# Mutating a minibinder against a UPF0102 protein

A tryptophan sits among leucines and a tyrosine on one helix of UPF0102 protein SAMN03159496_01167, from Hyphomicrobiales. That helix, the neighboring strands and arginine-bearing loops formed the site for a 65-residue minibinder with two helices.

Target sequence: MTASGSMPEGRQQKRRRAERRGHLSEYWAALYLLMKGYRILALRYRTRLGEVDIVARKKALVVFVEVKARAREGDAIDAVGFGTQRRIKAASEIWISRRRDAHLLSFRYDIIAMLPRRLPRHFPDAF

Starting binder: MSEKMTEDEFSERLYDAAIPFMEEMWEIFLPDDREYGELSDEAQEKFQRKAARFVAVYRELRRQL

This is the structural model for those sequences.
């Protein structure tokens, strides 16, 4: 029983599980996009000015996606606040500036809201 | 079993089938949150095979819906 857990179960294991759960939500959203025909270009794209959870592409359309991990909870976690939108937009502008083919692309900002053990909800053009 | 799945059954079975692929994504992208084009040729091919297998599972389950 104890051999595989060389560390006490508790603080370290709880932190590891929370980290894994956060990533799995983003991966589930990425799989949902793959099922809809998108190609994944980046996960957790970070810059000094902000971050984007997923960058994906379908033909000439590039979408920058915010994943909301607990869509059923109250308003505290369902809204994408002004500060978060600004950071997503800032990071996306950096991503776009690095593309030589940007003039051939269209851009959209989406939200994917997670539901417990169900297909997520996809809100295209959400901001 | 019944002849058709409910939406809830479909979602649960699809999520369960996705877990192995999600764990592969964890390993492929985790170190640096890399763009797909920055992955090695081997990693890109592995991703493509896994994605195609998952989409096939999705299509089969959807047909039963």
């Amino acid at each position: 029983m104890t051999a595989s857990g060389s560390m006490p179960e508790g603080r370290q294991q709880k932190r590891r599980r929370a980290e894994r759960r956060g990533h799995l939500s983003e991966y589930w959203a990425a799989l949902y996009l793959l099922m809809k025909g998108y190609r994944i270009l980046a996960l957790r794209y970070r810059t000094r000015l902000g971050e984007v959870d997923i960058v994906a592409r379908k033909k000439a359309l590039v979408v920058f996606v915010e994943v909301k991990a607990r869509a059923r909870e109250g308003d505290a976690i369902d809204a994408v606040g002004f500060g978060t939108q600004r950071r997503i937009k800032a990071a996306s502008e950096i991503w776009i500036s690095r593309r030589r083919d940007a003039h051939l692309l269209s851009f959209r900002y989406d939200i994917i809201a997670m539901l417990p053990r169900r297909l997520p909800r996809h809100f295209p053009d959400a901001f | 079993m019944s002849e058709k799945m409910t939406e809830d059954e479909f979602s649960e079975r699809l999520y369960d089938a996705a877990i192995p692929f999600m764990e592969e994504m964890w390993e492929i992208f985790l170190p640096d949150d890399r763009e797909y084009g920055e992955l090695s040729d081997e990693a890109q091919e592995k991703f493509q095979r896994k994605a195609a297998r998952f989409v096939a599972v999705y299509r089969e389950l959807r047909r039963q819906l």

All structures and binding effects here were computed, not measured, and may be mistaken. Each variant was built from, and compared with, the best binder so far, called the working design.

## 1. Phe10Val and Tyr15Gln

Phe10Val with Tyr15Gln was predicted to make binding much weaker. In the binder's first helix, Phe10 had rested on target Leu119 and Tyr15 on target Trp28. The variant could not be placed reliably. Losing aromatic surface probably hurt, though the mutations' shares were unresolved.

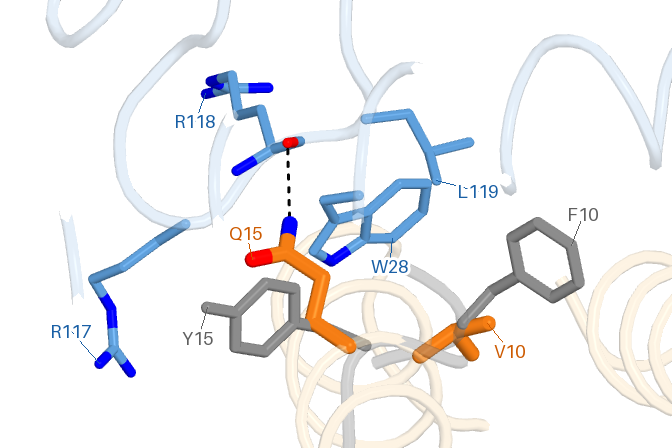
Phe10Val and Tyr15Gln near target Trp28 and Leu119, with old side chains gray, new ones orange and target residues blue. Here and below, any dashes link polar atoms that lie close in one sampled model; the text goes by what most predictions agree on, which may be fewer bonds.

## 2. Ser11Glu and Trp26Arg

Ser11Glu and Trp26Arg brought a large predicted gain in complex formation. Binder Ser11 had touched target Arg118; glutamate also reached target Leu119 and hydrogen-bonded to its backbone. Further along the first helix, arginine kept tryptophan's contact with target Tyr27 but left Arg20 and His23.

An acid beside an arginine-rich loop plausibly helped, but neither mutation was tested alone. Both entered the working design.

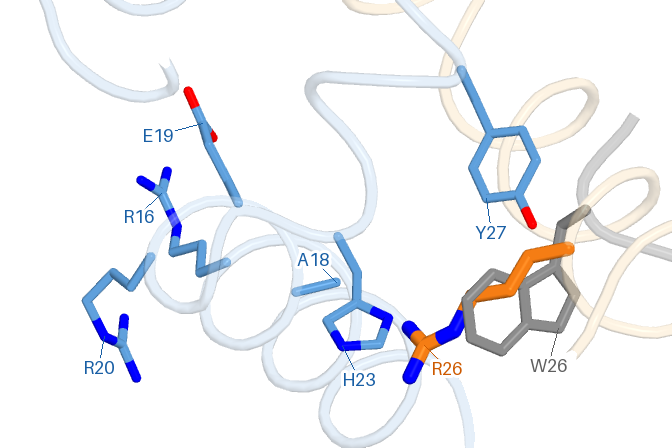
Trp26Arg near target Arg20, His23 and Tyr27.

## 3. Glu23Asp and Arg26Val

The binder with Glu23Asp and Arg26Val was a weaker predicted hit than the working design. Either acid at binder position 23 only grazed target Leu24, while valine retained target Tyr27 and added Arg20. Binder Phe47 lost target Ile40, but the contacts offered no clear explanation.

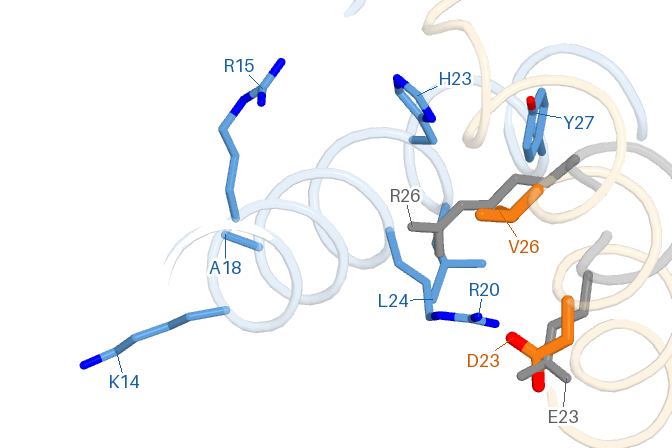
Glu23Asp and Arg26Val near target Arg20, Leu24 and Tyr27.

## 4. Asp8Glu

Predicted binding after Asp8Glu was much stronger. Early in the binder's first helix, aspartate had only brushed target Arg118 in the working design. Glutamate, one methylene longer, lay against that arginine and formed a salt bridge.

The extra reach probably mattered, although the whole pose also shifted: binder Glu12 settled against target Arg117, for example, while binder Leu14 left target Met35. Glu8 joined the working design.

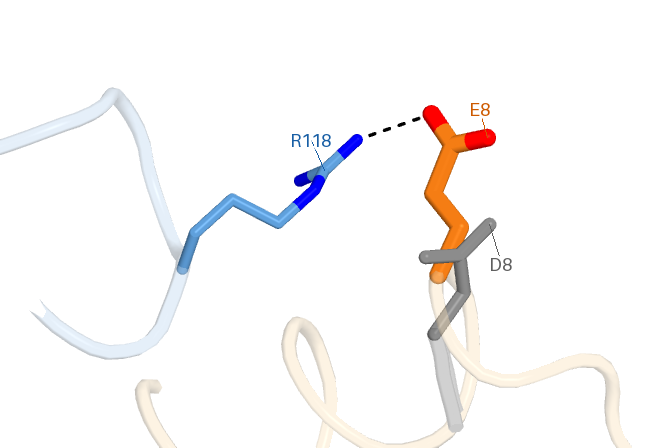
Asp8Glu beside target Arg118.

## 5. Phe54Ala

Phe54Ala was predicted to weaken binding greatly. From the binder's second helix, Phe54 had covered target Trp28, Leu31 and Met35, whereas alanine made no lasting contact. A methyl group was apparently too small for this hydrophobic patch. The working design kept phenylalanine.

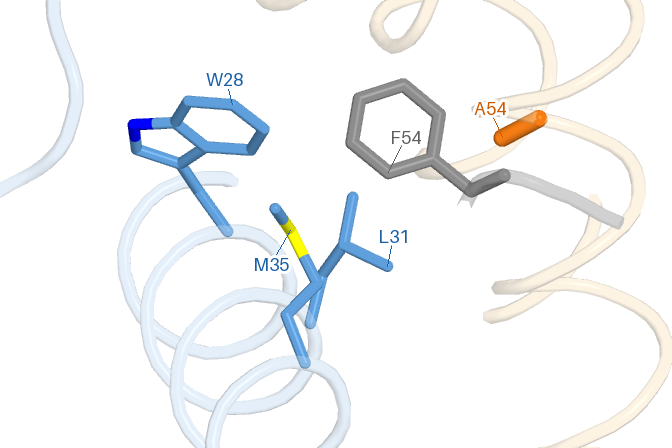
Phe54Ala near target Trp28, Leu31 and Met35.

## 6. Met25Asn and Gln48Trp

For Met25Asn with Gln48Trp, the computed consequence was a large loss. Met25, in the binder's first helix, had lain on target Ala30 and Leu31; the shorter, polar asparagine held neither. In the second helix, tryptophan touched target Arg39 as glutamine had. Lost hydrophobic packing was a plausible cause, though the bulky tryptophan could also have contributed.

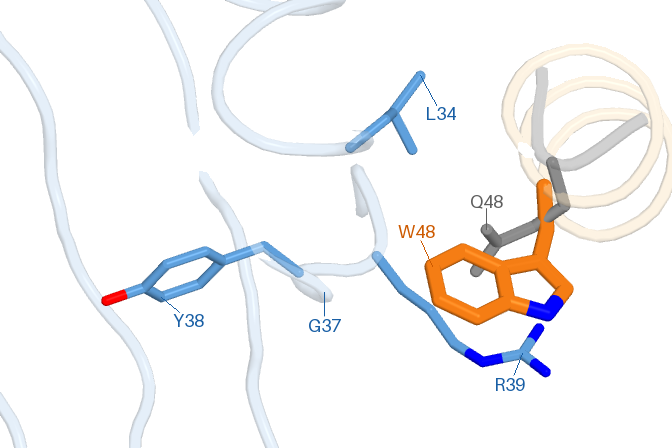
Gln48Trp near target Leu34 and Arg39.

## 7. Leu39Arg

Leu39Arg gave a much weaker predicted hit than the working design. Leu39, in the binder's connecting loop, had nestled against the target strand from Ile40 to Leu43, with a backbone-to-backbone hydrogen bond to Leu41. Arginine maintained none of this. A long, charged side chain probably could not settle on that hydrophobic stretch, costing the backbone pairing too.

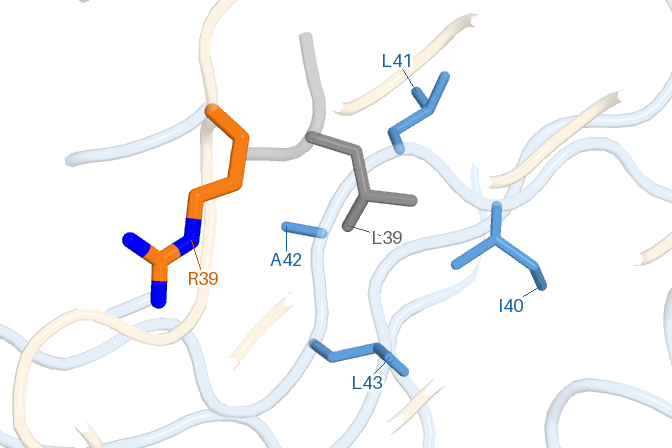
Leu39Arg beside target Ile40, Leu41, Ala42 and Leu43.

## 8. Phe21Ile

After Phe21Ile, modelled binding was weaker. Phe21, in the binder's first helix, had only skimmed target Leu31, and isoleucine had no persistent contact. Elsewhere, binder Gly37 lost its backbone hydrogen bond to target Leu43, and binder Leu14 left target Leu119. The ring may have supported the binder's shape more than it gripped the target.

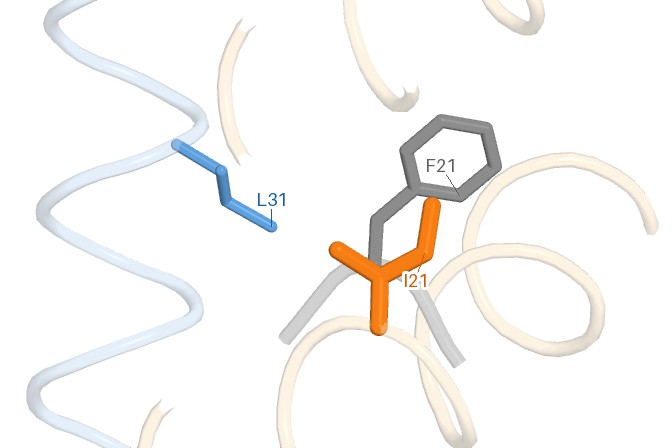
Phe21Ile near target Leu31.

## 9. Tyr15Ser

Tyr15Ser made predicted binding far weaker. Binder Tyr15 had spanned target Trp28 and Arg117, linking the site's helix and loop. With serine, no dependable pose emerged. This echoed the variant containing Gln15 and suggested that a smaller polar side chain could not replace the ring.

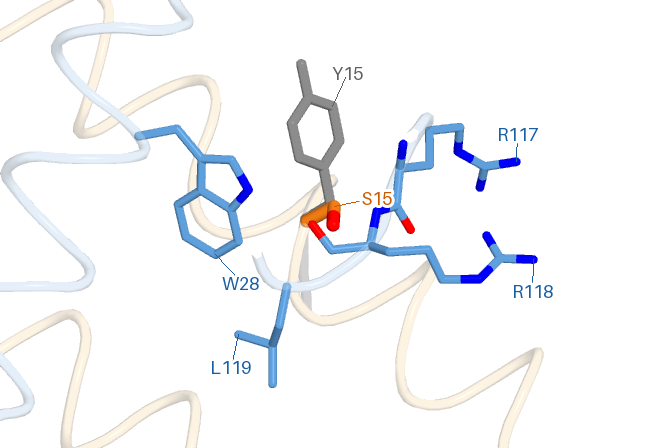
Tyr15Ser, laid onto the earlier design's pose, near target Trp28 and Arg117.

## 10. Phe29Met and Gln44Asn

Phe29Met and Gln44Asn made little difference to predicted complex formation. At the end of the binder's first helix, methionine kept target Tyr27 but lost Leu43. In the second helix, asparagine exchanged glutamine's packing on target Arg39 and Leu41 for a hydrogen bond to the Ile40 backbone.

Binder Glu35 gained a salt bridge to target Arg46, while binder Glu45 lost its bridge to target Arg39. These trades may have balanced out, and neither mutation was kept.

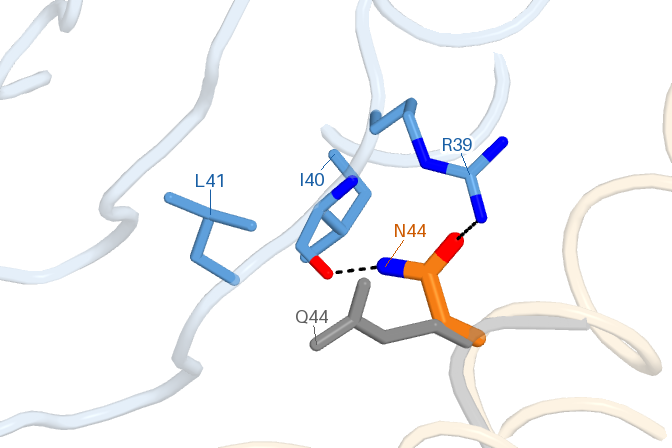
Gln44Asn near target Arg39, Ile40 and Leu41.

## 11. Leu39Tyr and Phe54Trp

Carrying Leu39Tyr and Phe54Trp, the binder was a far weaker computed hit than the working design. Tyrosine retained only target Leu43 and lost the backbone bond to Leu41. Tryptophan kept phenylalanine's partners, added target Leu34 and hydrogen-bonded to the backbone of target Leu31. The loosened loop probably outweighed those additions, although Trp54 was never tested alone.

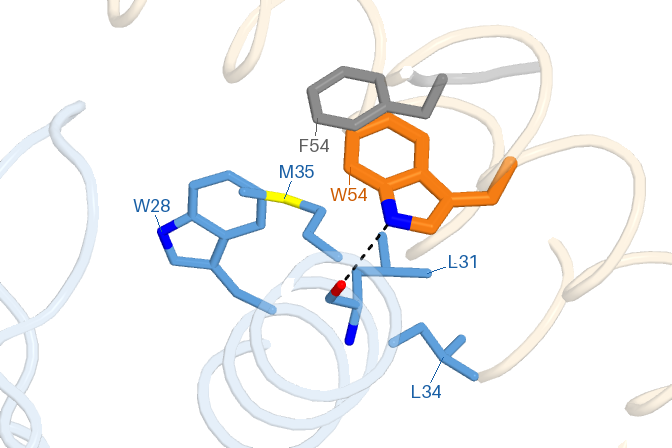
Phe54Trp near target Trp28, Leu31, Leu34 and Met35.

## 12. Glu8Asp and Arg26Trp

With Glu8Asp and Arg26Trp, both returns to starting residues, predicted binding was much weaker. Aspartate kept the salt bridge to target Arg118 but lost the packing, suggesting, with variant 4, that charge alone was insufficient. Tryptophan reached beyond target Tyr27 to Glu19, Arg20 and His23, yet that broader contact did not rescue the pair.

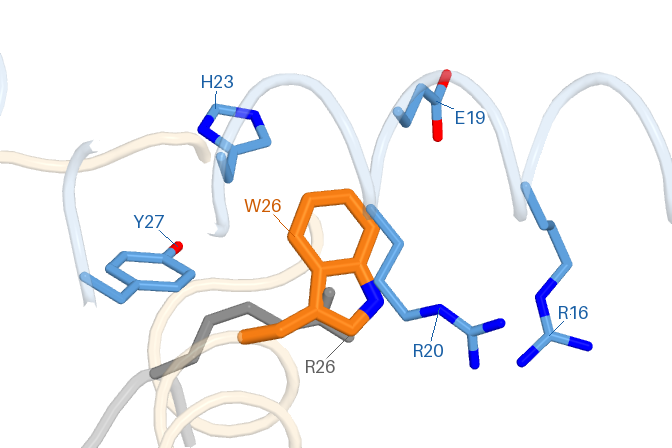
Arg26Trp near target Glu19, Arg20, His23 and Tyr27.

## 13. Glu12Asn and Leu30Ile

Glu12Asn with Leu30Ile was expected to weaken binding sharply. Binder Glu12 had lain against target Arg117 and Arg118, forming a salt bridge with the latter; asparagine offered only hydrogen bonds. Neither residue at binder loop position 30 held the target. Lost charge and reach were the likelier cause, though binder Leu39 also slipped off target Ala42 and Leu43.

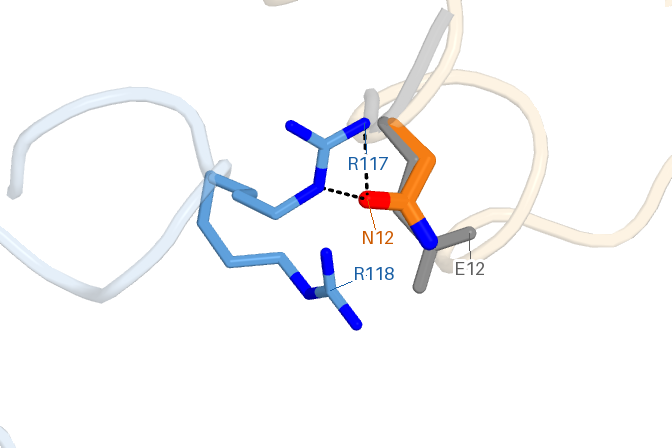
Glu12Asn near target Arg117 and Arg118.

## 14. Leu30Trp and Gly37Trp

The modelled result of Leu30Trp and Gly37Trp was a large loss. Binder position 30 still made no stable contact, and position 37 kept its backbone bond to target Leu43. However, binder Leu39 again left target Ala42 and Leu43. The added bulk, or the loss of glycine's flexibility, may have distorted the loop.

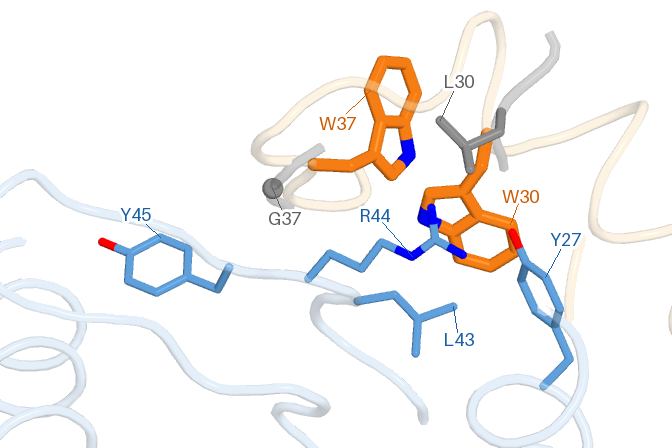
Leu30Trp and Gly37Trp near target Tyr27, Leu43 and Tyr45.

## 15. Ile19Met and Tyr36Phe

Ile19Met with Tyr36Phe yielded a much weaker predicted hit than the working design. Methionine in the binder's first helix grazed target Leu24, as isoleucine had. In the loop, phenylalanine lost tyrosine's faint contact with target Arg44 and Arg46. Some packing loosened elsewhere, but these small changes did not explain so large a drop.

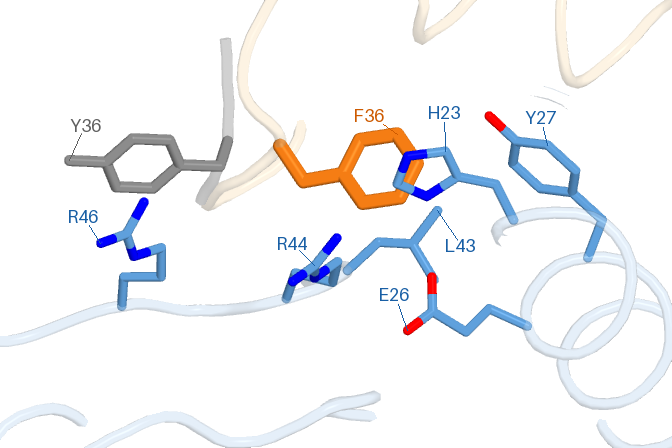
Tyr36Phe near target Arg44 and Arg46.

## 16. Phe54Val

Computed binding after Phe54Val was far weaker. Valine reached target Leu31 but not Trp28 or Met35. The pose shifted, and binder Glu12 lost its packing and salt bridge at the target's arginine loop. As with alanine, hydrophobicity without sufficient size appeared inadequate.

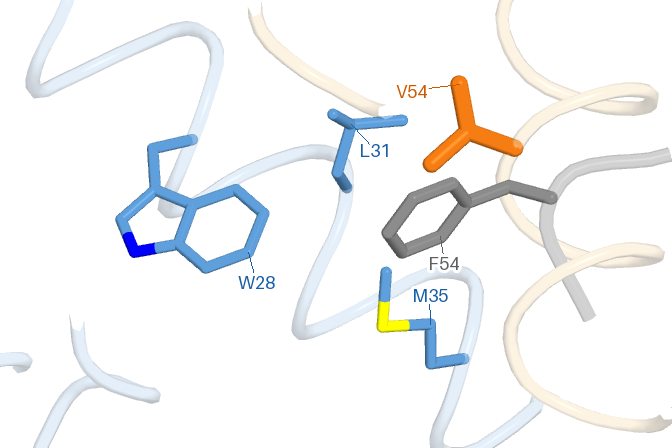
Phe54Val near target Trp28, Leu31 and Met35.

## 17. Glu12Tyr and Met22Trp

Glu12Tyr with Met22Trp was predicted to make binding much weaker, and the variant had no trustworthy pose. Tyrosine removed the charge facing target Arg117 and Arg118. Rigid tryptophan may have crowded the space where binder Met22 had fitted among target Leu24, Tyr27 and Trp28. Either could have been responsible.

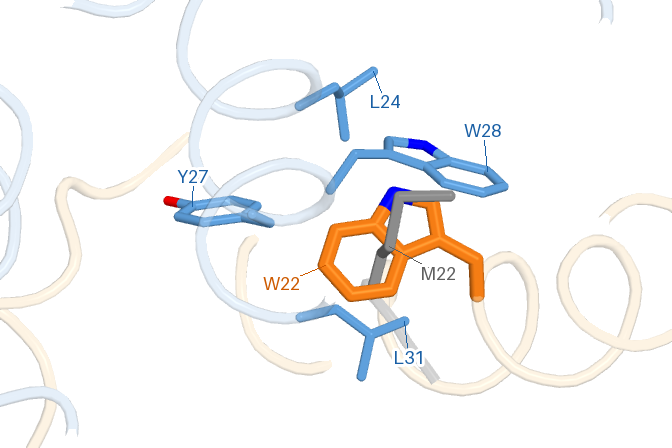
Met22Trp near target Leu24, Tyr27, Trp28 and Leu31.

## The resulting binder

Variant 4 was the best overall, carrying Asp8Glu, Ser11Glu and Trp26Arg. Its interface was modelled confidently, and its predicted binding far exceeded that of the start.

Final binder: MSEKMTEEEFEERLYDAAIPFMEEMREIFLPDDREYGELSDEAQEKFQRKAARFVAVYRELRRQL

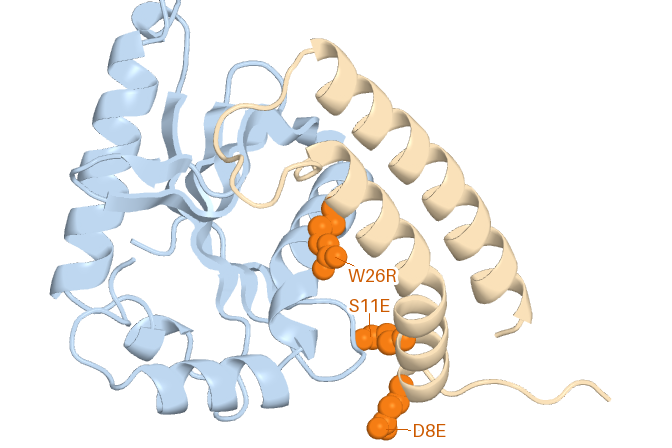
The final complex, with the target pale blue, the binder pale orange and side chains differing from the start as orange spheres.

## What this target wants from a binder

At the target's Arg117–Leu119 loop, the predictions favored glutamates at binder positions 8, 11 and 12, long enough to pack as well as supply negative charge. The evidence was clearest for Glu8, which was tested alone.

Around target Trp28, they favored aromatic rings at binder positions 15 and 54, with Phe21 in apparent support. Flexible, hydrophobic Met22 and Met25 and the neighboring Arg26 were also preferred, though only through paired mutations. Along the target strand, the preferred arrangement was a binder loop paired through the backbones of Gly37 and Leu39, with the leucine covering hydrophobic side chains.

The predictions argued against shrinking Tyr15 or Phe54 and against arginine at position 39. Less certainly, they disfavored removing the charge of Glu12 or adding bulky rings to the loop, and extra tryptophan contacts were no guarantee of stronger predicted binding.